The target is the regulatory protein GemA from Alloalcanivorax xenomutans, and the stretch shown may be only one domain of it.

Target sequence: MSDVRRRELAKIHIGRDQLGMDDDTYRDMLWTVARVRSSSELDAWGRAKVLEHYRALGWRPKRRRHPGKVAGRNSELMRKIEAQLADMGLAWAYADSIVRRMHQVESVRFANPSQLRDVVAALTYEQRRRADRCCPECGQPSGHAEGCPEGSS

Starting binder design: QLLEELFSEGFSDTPEERELLVKAINALIESEGAEEEIESRLDLFDFLADRYDYEYDPDGAFDLLTFTVEFEGKTYEINGADADDDKVFFWLD

Structure prediction before any mutation:
């Protein structure tokens, strides 16, 4: 199936819900707008007409900016990455930079499981490299612990 | 059934498609032995996302998931999406 078709159908179902259309209203809309009885019958032109109709009703797809439960999806890999970052005193931006370079994905939030496993591997390599350089006073590979006499790294 | 409650708001084109969708997804869950793990639409989506590849919308509005289920001798292609506020949608292709 075409990625474009699936994405357009997803928007049609999401838009129906966000506009509050019940079954009868939705079926009437499909017939009025595109002369079909089911969204699966829409061709590319019909799907565009339905989405145009939604926008005329004031619908706007809302971009998720803070995926509060995205960590639950792939949560085991995300928890591993979080622990690795914490171990090294690094922010999530460090992991985002890895996946951006490796896969052209803007954030680990958007990564699939295979891409997340690559991030874990990269962080594991960095953890091992820093373990050979740990500060003898605080044991931190970088970003010395509070009060560390070596605290200018 | 739990999934019937989760889909009672008509997230597919017709009530008949919703009923078929629920039956097919229940059969998949039963075949995987996961009935007690799944208490919400988000749990269902996460369960499926751990087992199937998914992709995100470039605009960041939702993630998209596609999988197949065998039910009563037929193979169904099912699409899923999660959107803002962790609302989850499923429909038959």
């Amino acid at each position: 199936m075409s990625d474009v078709r699936r994405r357009e159908l997803a928007k049609i179902h999401i838009g129906r819900d966000q506009l509050g259309m019940d079954d009868d209203t939705y079926r009437d809309m499909l017939w009025t707008v595109a002369r079909v009885r089911s969204s699966s019958e829409l061709d590319a032109w019909g799907r565009a007409k339905v989405l145009e109709h939604y926008r005329a009703l004031g619908w706007r797809p809302k971009r998720r900016r803070h995926p509060g439960k995205v960590a639950g999806r792939n949560s085991e890999l995300m928890r591993k990455i979080e622990a690795q970052l914490a171990d090294m005193g690094l922010a999530w931006a460090y992991a985002d930079s890895i996946v951006r370079r490796m896969h052209q994905v803007e954030s680990v939030r958007f990564a699939n499981p295979s891409q997340l496993r690559d991030v874990v591997a990269a962080l594991t390599y960095e953890q091992r490299r820093r373990a050979d350089r740990c500060c003898p006073e605080c044991g931190q590979p970088s970003g010395h612990a509070e009060g560390c006499p070596e605290g200018s790294s | 059934q739990l999934l019937e409650e989760l889909f009672s708001e008509g997230f597919s084109d017709t009530p008949e498609e919703r009923e078929l969708l629920v039956k097919a997804i229940n059969a998949l869950i039963e075949s995987e032995g996961a009935e007690e793990e799944i208490e919400s639409r988000l749990d269902l989506f996460d369960f499926l996302a751990d087992r199937y590849d998914y992709e995100y919308d470039p605009d960041g509005a939702f993630d998209l998931l596609t999988f197949t289920v065998e039910f009563e001798g037929k193979t169904y292609e099912i699409n899923g999406a999660d959107a803002d506020d962790d609302k989850v949608f499923f429909w038959l292709d």

Every structure here, and every effect on binding, is a computed and presumably reasonable guess; nothing has been measured.

Suppose the starting design, our first working design, acquires isoleucine in place of Phe11. This residue sits in a binder loop and has no lasting contact with the target. Which way would binding move? Probably nowhere; it is predicted to stay flat, and the working design is unchanged. Ile11 only grazes the target's His13, while the binder's Phe89 now also packs against that histidine. One greasy side chain replaces another where little was touching, which may be why so little happens.

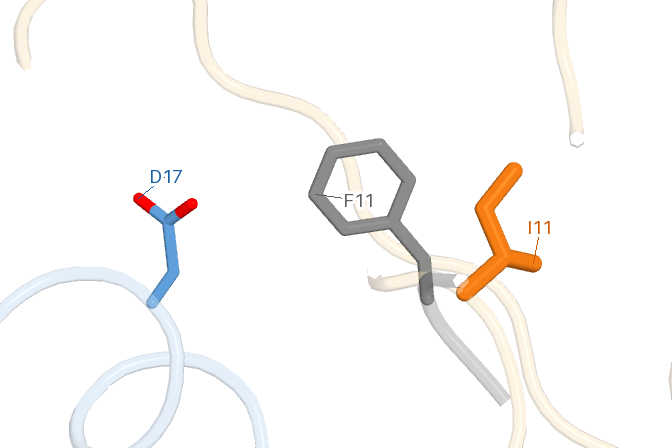
The binder's Phe11 (gray) and its replacement Ile11 (orange), with the target's Asp17 in blue. In every panel, a dashed line is a polar contact in that particular model; the text follows the consensus of the predictions, so the two can differ.

Now take the mutant with glutamate in place of Asp93, in the loop at the binder's very end. The aspartate forms a salt bridge with the target's Arg5. In which direction, if any, does binding change? No directional change is predicted, and Asp93 stays. Glu93 bridges both Arg5 and Arg6 of the target, and the binder's Tyr56 picks up packing against the target's Arg109. The negative charge is kept, which probably matters more here than the extra length.

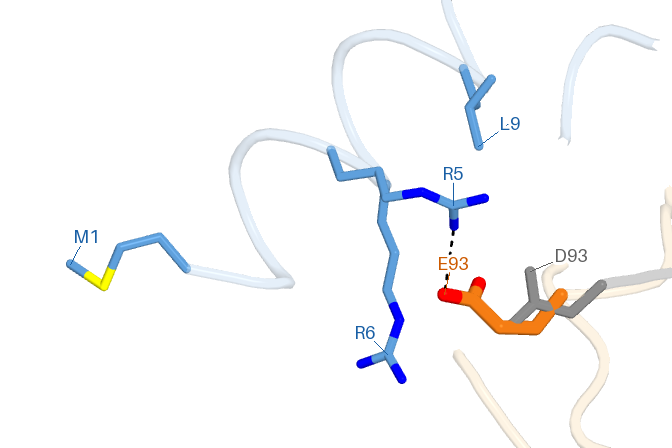
Glutamate in place of Asp93, near the target's Met1, Arg5, Arg6 and Leu9.

What about three substitutions at once, all in the binder's strands: aspartate in place of Phe62, valine in place of Ala81 and histidine in place of Lys87? Phe62 packs against the target's Ala10, Lys11 and Ile14. Ala81 lightly touches Ala10 and Ile14, and Lys87 forms a salt bridge with the target's Asp17. Does this affect how the binder binds? It seems to: binding is predicted to weaken, and none of the three is kept. The model does not settle on a trustworthy arrangement, so there are no new contacts to read. A charged Asp62 is probably a poor substitute for an aromatic ring beside Ala10 and Ile14, but the three changes cannot be separated.

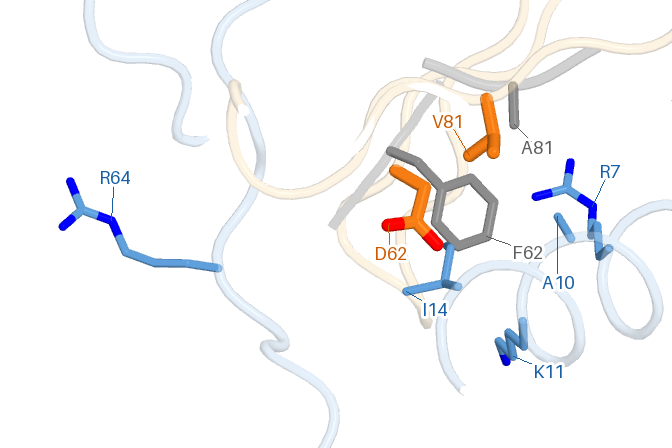
Aspartate in place of Phe62 and valine in place of Ala81, with the target's Arg7, Ala10, Lys11, Ile14 and Arg64.

If we put tyrosine in place of Phe89, do we lose affinity? Phe89 lies in the binder's last strand and packs against the target's Ile14 and Asp17. No, the prediction is that we gain it, and Tyr89 joins the working design. Tyr89 keeps both packing contacts and adds a hydrogen bond to Asp17. The likely reason is that tyrosine keeps the ring and brings a polar hydroxyl to a site with both a greasy and an acidic neighbor. Elsewhere, the binder's Pro15 now packs on the target's Asp23, and its Asp46 forms a salt bridge with Arg73.

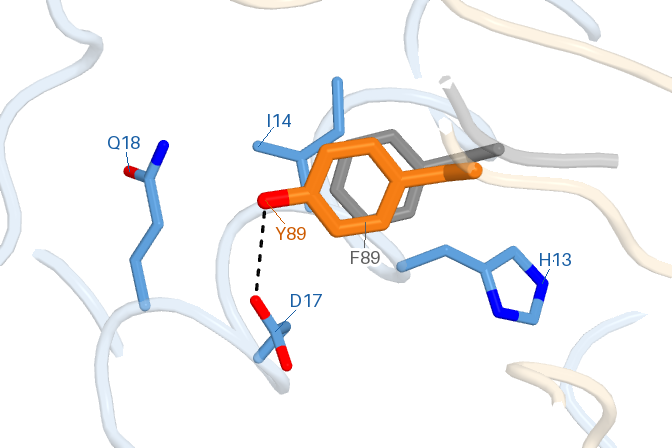
Tyrosine in place of Phe89, beside the target's His13, Ile14, Asp17 and Gln18.

Which direction does binding move with alanine in place of Glu9 and phenylalanine in place of Trp91? Glu9, in a loop, makes no dependable contact; Trp91, in the last strand, packs against the target's Ala10 and His13. Upward, by prediction, and both substitutions are carried forward. Phe91 still packs on Ala10 and His13 and now reaches Leu9 as well, while Ala9 only brushes Asp17. The binder's Asp59 gains a salt bridge with the target's Lys11, and its Glu77 and Asp93 each gain one with Arg6. Phenylalanine's smaller ring may fit this greasy patch better, though removing a negative charge near Asp17 could also help; the pair was not split.

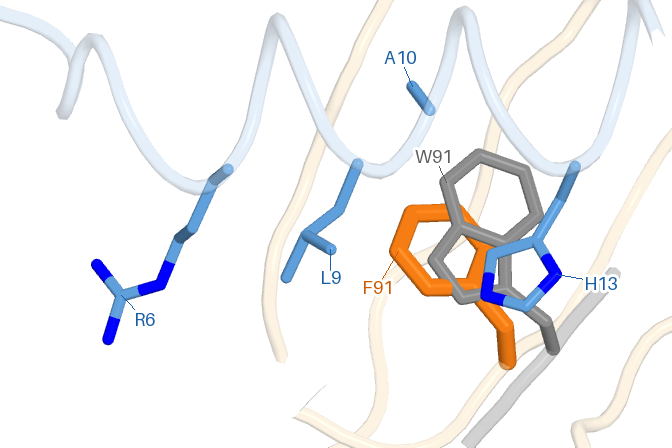
Phenylalanine in place of Trp91, with the target's Arg6, Leu9, Ala10 and His13.

Would a mutant with glutamate in place of Asp84 and glycine in place of Asp86 outcompete the working design? Asp84, in a loop, packs on the target's Arg64. Asp86, at the start of the last strand, has no firm partner. No, plausibly it would lose, according to the prediction, and both aspartates stay. Yet Glu84 looks busier than its predecessor: it packs along the target's Lys62, Arg63, Arg64 and Arg65, with a salt bridge and a hydrogen bond to the backbone of Arg65. The binder also shifts, and salt bridges from its Glu55 to Arg7 and its Asp57 to Lys11 disappear. Those losses may outweigh the local gains, but which substitution causes them is unclear.

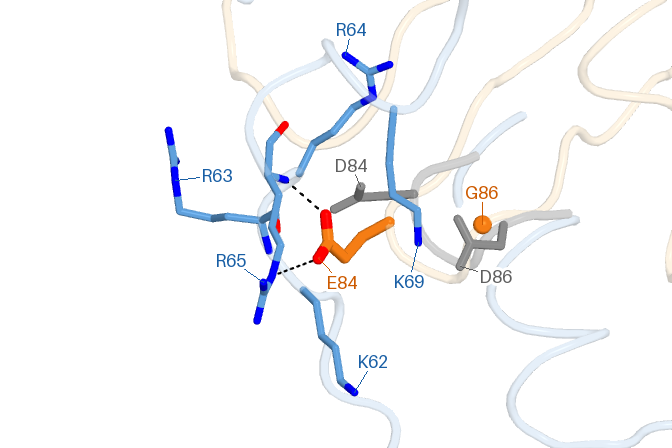
Glutamate in place of Asp84 and glycine in place of Asp86, near the target's Lys62, Arg63, Arg64, Arg65 and Lys69.

Imagine the working design with methionine in place of Leu64, a strand residue that packs against the target's Arg6 and Arg7. Where would binding go? Downward, most likely, so Leu64 is retained. Met64 keeps both arginine contacts and even adds Ala10, so its own contacts do not explain the drop. The binder shifts, however, and its Asp57 and Asp59 both lose their salt bridges with the target's Lys11, a plausible cost.

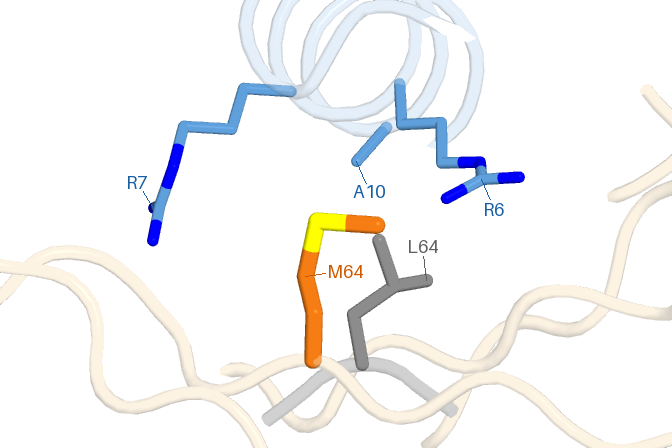
Methionine in place of Leu64, with the target's Arg6, Arg7 and Ala10.

Consider next the mutant with arginine in place of Phe45, leucine in place of Phe91 and tyrosine in place of Asp93. Phe45, in a helix, packs on the target's Arg73. Phe91 packs on Leu9, Ala10 and His13, while Asp93 forms salt bridges with Arg5 and Arg6 and a backbone hydrogen bond to Arg5. In what direction does binding change? Sharply downward: predicted binding deteriorates a great deal, and all three are dropped. The model offers no reliable placement for the new side chains. Putting a positive charge near Arg73 and removing a negative one near Arg5 and Arg6 both look unfavorable, but their shares cannot be told apart.

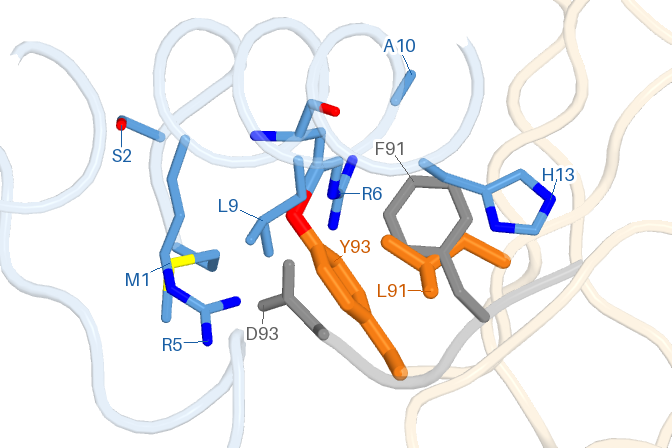
Leucine in place of Phe91 and tyrosine in place of Asp93, around the target's Met1, Ser2, Arg5, Arg6, Leu9, Ala10 and His13.

Does it matter if glutamate takes the place of Pro58 and proline the place of Ala83? Pro58, in a loop, has no stable contact; Ala83, in a strand, packs on the target's Ile14. It seems to matter greatly: binding is predicted to weaken by a large margin, and the working design stands. Glu58 merely grazes the target's Arg7, and Pro83 still packs on Ile14. The binder moves, with its Glu55 trading Arg7 for Arg6 and its Asp57 losing Lys11 and ending up near the like-charged Asp3. Proline often disrupts strands, which may contribute, though this mutant alone cannot assign the blame.

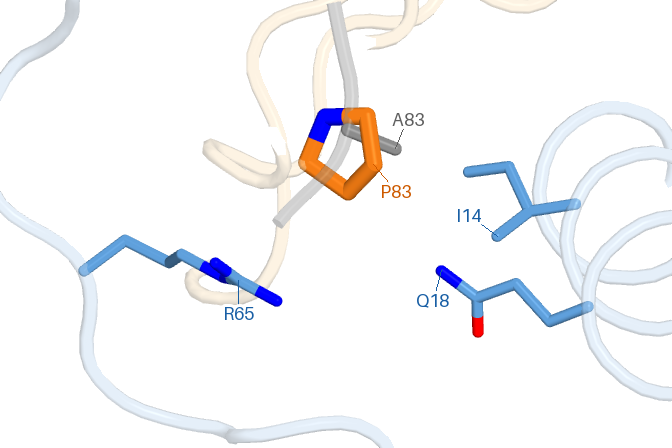
Proline in place of Ala83, the old binder laid onto the new pose, with the target's Ile14, Gln18 and Arg65.

If we make lysine replace Arg18, glutamate replace Pro58 and leucine replace Asp82, do we lose affinity? Arg18, in a helix, forms a salt bridge with the target's Asp23 but sits near the like-charged Arg16. Pro58 has no firm contact, and Asp82, in a strand, just reaches Arg73. No, we are predicted to gain it, and all three enter the working design. Lys18 lets go of the target, the backbone of Glu58 hydrogen-bonds to Arg63, and Leu82 lightly meets Ala71. With the binder shifted, its Ala61 and Asp84 pack on Arg63 and its Asp85 on Lys62, while Pro15 loses Asp23. The new contacts around Lys62 and Arg63 probably help, but no single substitution can claim the gain.

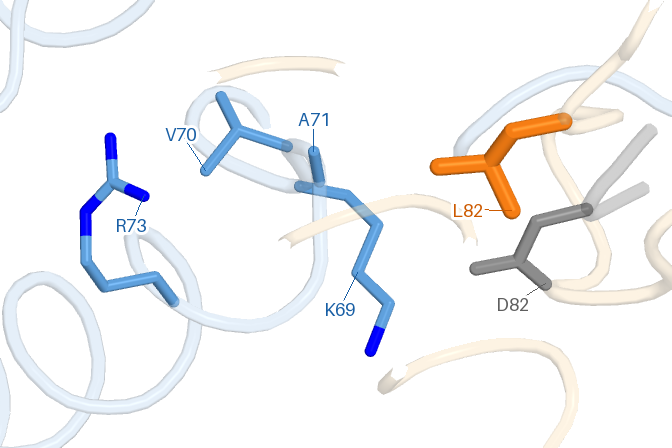
Leucine in place of Asp82, near the target's Lys69, Val70, Ala71 and Arg73.

Which direction does binding move with asparagine in place of Asp46, proline in place of Ala81 and arginine in place of Tyr89? Asp46, in a helix, packs on the target's Gly72 and Arg73 and hydrogen-bonds to the backbone of Arg73. Ala81 skims Ala10 and Ile14; Tyr89 packs on Ile14 and Asp17 and hydrogen-bonds to Asp17. Steeply downward, the prediction says, so none is adopted. No dependable new arrangement emerges. Losing the negative charge beside Arg73 and the aromatic ring beside Ile14 may both hurt, but the trio came as a package.

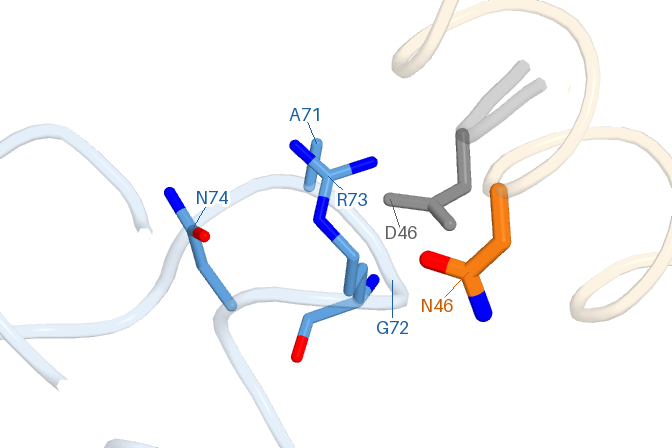
Asparagine in place of Asp46, the variant laid onto the earlier design's pose, with the target's Ala71, Gly72, Arg73 and Asn74.

Would the mutant with aspartate back in place of Leu82 outcompete the working design? That leucine makes only light contact with the target's Ala71. No, plausibly it would lose, and by a wide predicted margin, so Leu82 stays. Asp82 has no lasting contact, the binder shifts, and nearby Asp84 loses its hydrogen bond to the backbone of Arg64 while Asp85 loses its packing on Lys62. A charge probably suits the spot beside Ala71 less well than a greasy side chain, though so light a contact hardly explains so large a drop.

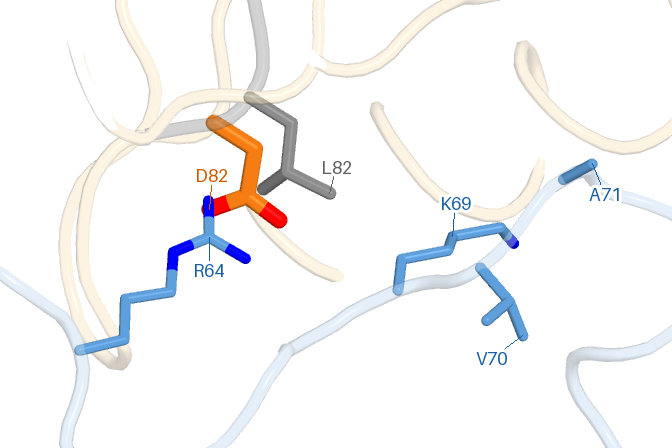
Aspartate in place of Leu82, with the target's Arg64, Lys69, Val70 and Ala71.

Say the working design takes on glutamate in place of Thr14, a loop residue just within reach of the target's Arg27. Would binding rise or fall? Probably neither; it is predicted to stay flat, and Thr14 remains. Glu14 packs on the target's Ser38 and hydrogen-bonds to it, yet these contacts bring no predicted benefit, and nothing else in the interface explains why.

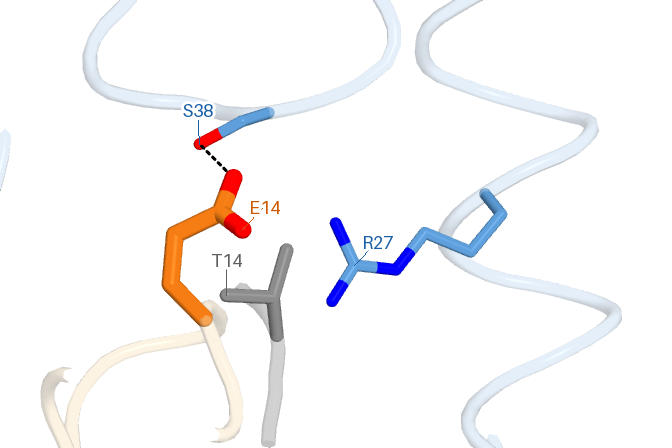
Glutamate in place of Thr14, beside the target's Arg27 and Ser38.

For the mutant with isoleucine in place of Asp50 and tryptophan in place of Asp59, what direction does the change take? Asp50, in a helix, barely reaches the target's Arg73. Asp59, in a loop, packs on Lys11, forms a salt bridge with it and makes a backbone hydrogen bond to Arg63. Downward: predicted binding deteriorates severely, and both aspartates are kept. Ile50 touches nothing firmly, and Trp59 packs on Pro61 instead. The binder's Glu58 and Ala61 also lose their contacts with Arg63. Swapping the charge that pairs with Lys11 for a bulky neutral ring is a likely part of the cost, though Ile50 came along too.

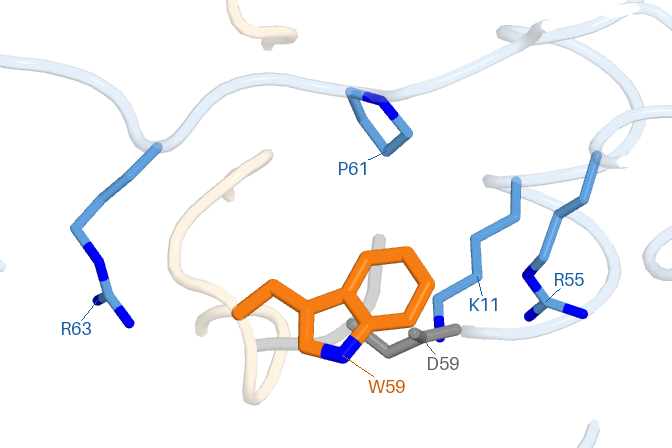
Tryptophan in place of Asp59, with the target's Lys11, Arg55, Pro61 and Arg63.

Can one extra carbon affect binding? Put glutamate in place of Asp57, a strand residue whose salt bridges reach the target's Arg7 and Lys11. It seems it can: binding is predicted to weaken dramatically, and Asp57 stays. Glu57 keeps Arg7 but loses Lys11, and now packs against the target's Asp3, a like charge. The binder shifts, and its Glu58 and Asp59 lose contacts with Arg63 and Lys11. The charge is unchanged, so the added length is the likely problem.

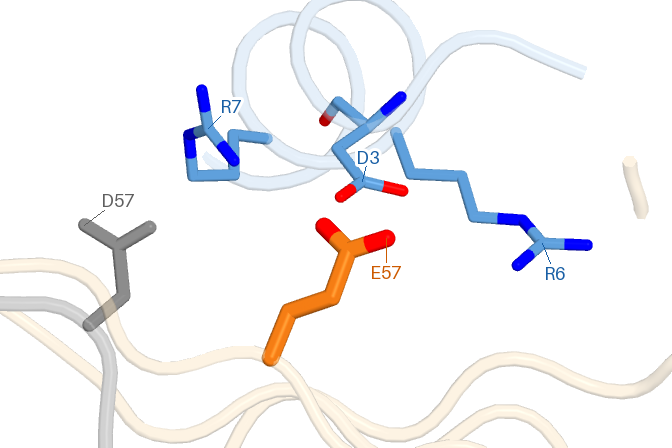
Glutamate in place of Asp57, the old binder laid onto the new pose, with the target's Asp3, Arg6 and Arg7.

Do we lose affinity with serine in place of Thr14, methionine in place of Leu82 and glutamate in place of Asp84? Thr14 grazes the target's Arg27 and Leu82 its Ala71, whereas Asp84 packs on Arg63 and Arg64 and hydrogen-bonds to the backbone of Arg64. Yes, affinity is predicted to fall, and the working design keeps all three of its residues. Ser14 behaves like threonine, Met82 packs on Val70, and Glu84 only skims Gln18 and Lys62. The binder's Glu58 and Ala61 also let go of Arg63. Weaker contact with the basic stretch is a reasonable suspect, but the substitutions were not tested apart.

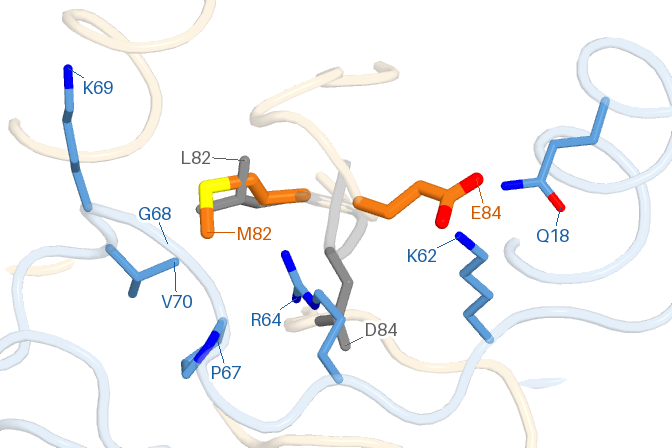
Methionine in place of Leu82 and glutamate in place of Asp84, the old binder laid onto the new pose, near the target's Gln18, Lys62, Arg64, Pro67, Gly68, Lys69 and Val70.

So where does the working design end up? The best design carries Ala9, Lys18, Glu58, Leu82, Tyr89 and Phe91, and is predicted to bind far better than the starting one.

Final design: QLLEELFSAGFSDTPEEKELLVKAINALIESEGAEEEIESRLDLFDFLADRYDYEYDEDGAFDLLTFTVEFEGKTYEINGALADDDKVYFFLD

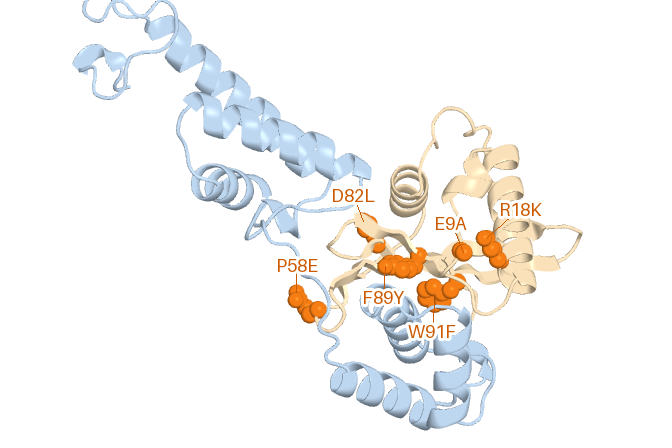
The whole final complex, target in pale blue and binder in pale orange, with the side chains that differ from the start as orange spheres.

What, then, does this target want from a binder? The predictions favor aromatic side chains facing its greasy strip of Leu9, Ala10, His13 and Ile14. Phe62 and Phe91 pack there, and Tyr89 adds a hydrogen bond to Asp17; that tyrosine is the one aromatic gain seen in isolation. Leucine is favored at 64 over methionine, and at 82 over aspartate.

Around this strip the target is strongly basic, and the predictions favor acids of the right length. Asp57, tested alone, should not become glutamate. Asp59 pairs with Lys11, and Asp84 meets Arg63 and Arg64; changes at both look costly, though always in company. Asp93 faces Arg5 and Arg6 and tolerates glutamate. Lys87 is the exception, a positive charge suited to the target's Asp17.

What should be avoided? Probably charge in place of the aromatics, and loss of the acids facing arginine and lysine. Proline at 83 is also suspect, since its partner in that failed pair, Glu58, sits comfortably in the best design. Positions 11 and 14 look forgiving, having accepted isoleucine and glutamate without predicted loss. And a new contact is no guarantee: several mutants gain one locally while the rest of the interface slips.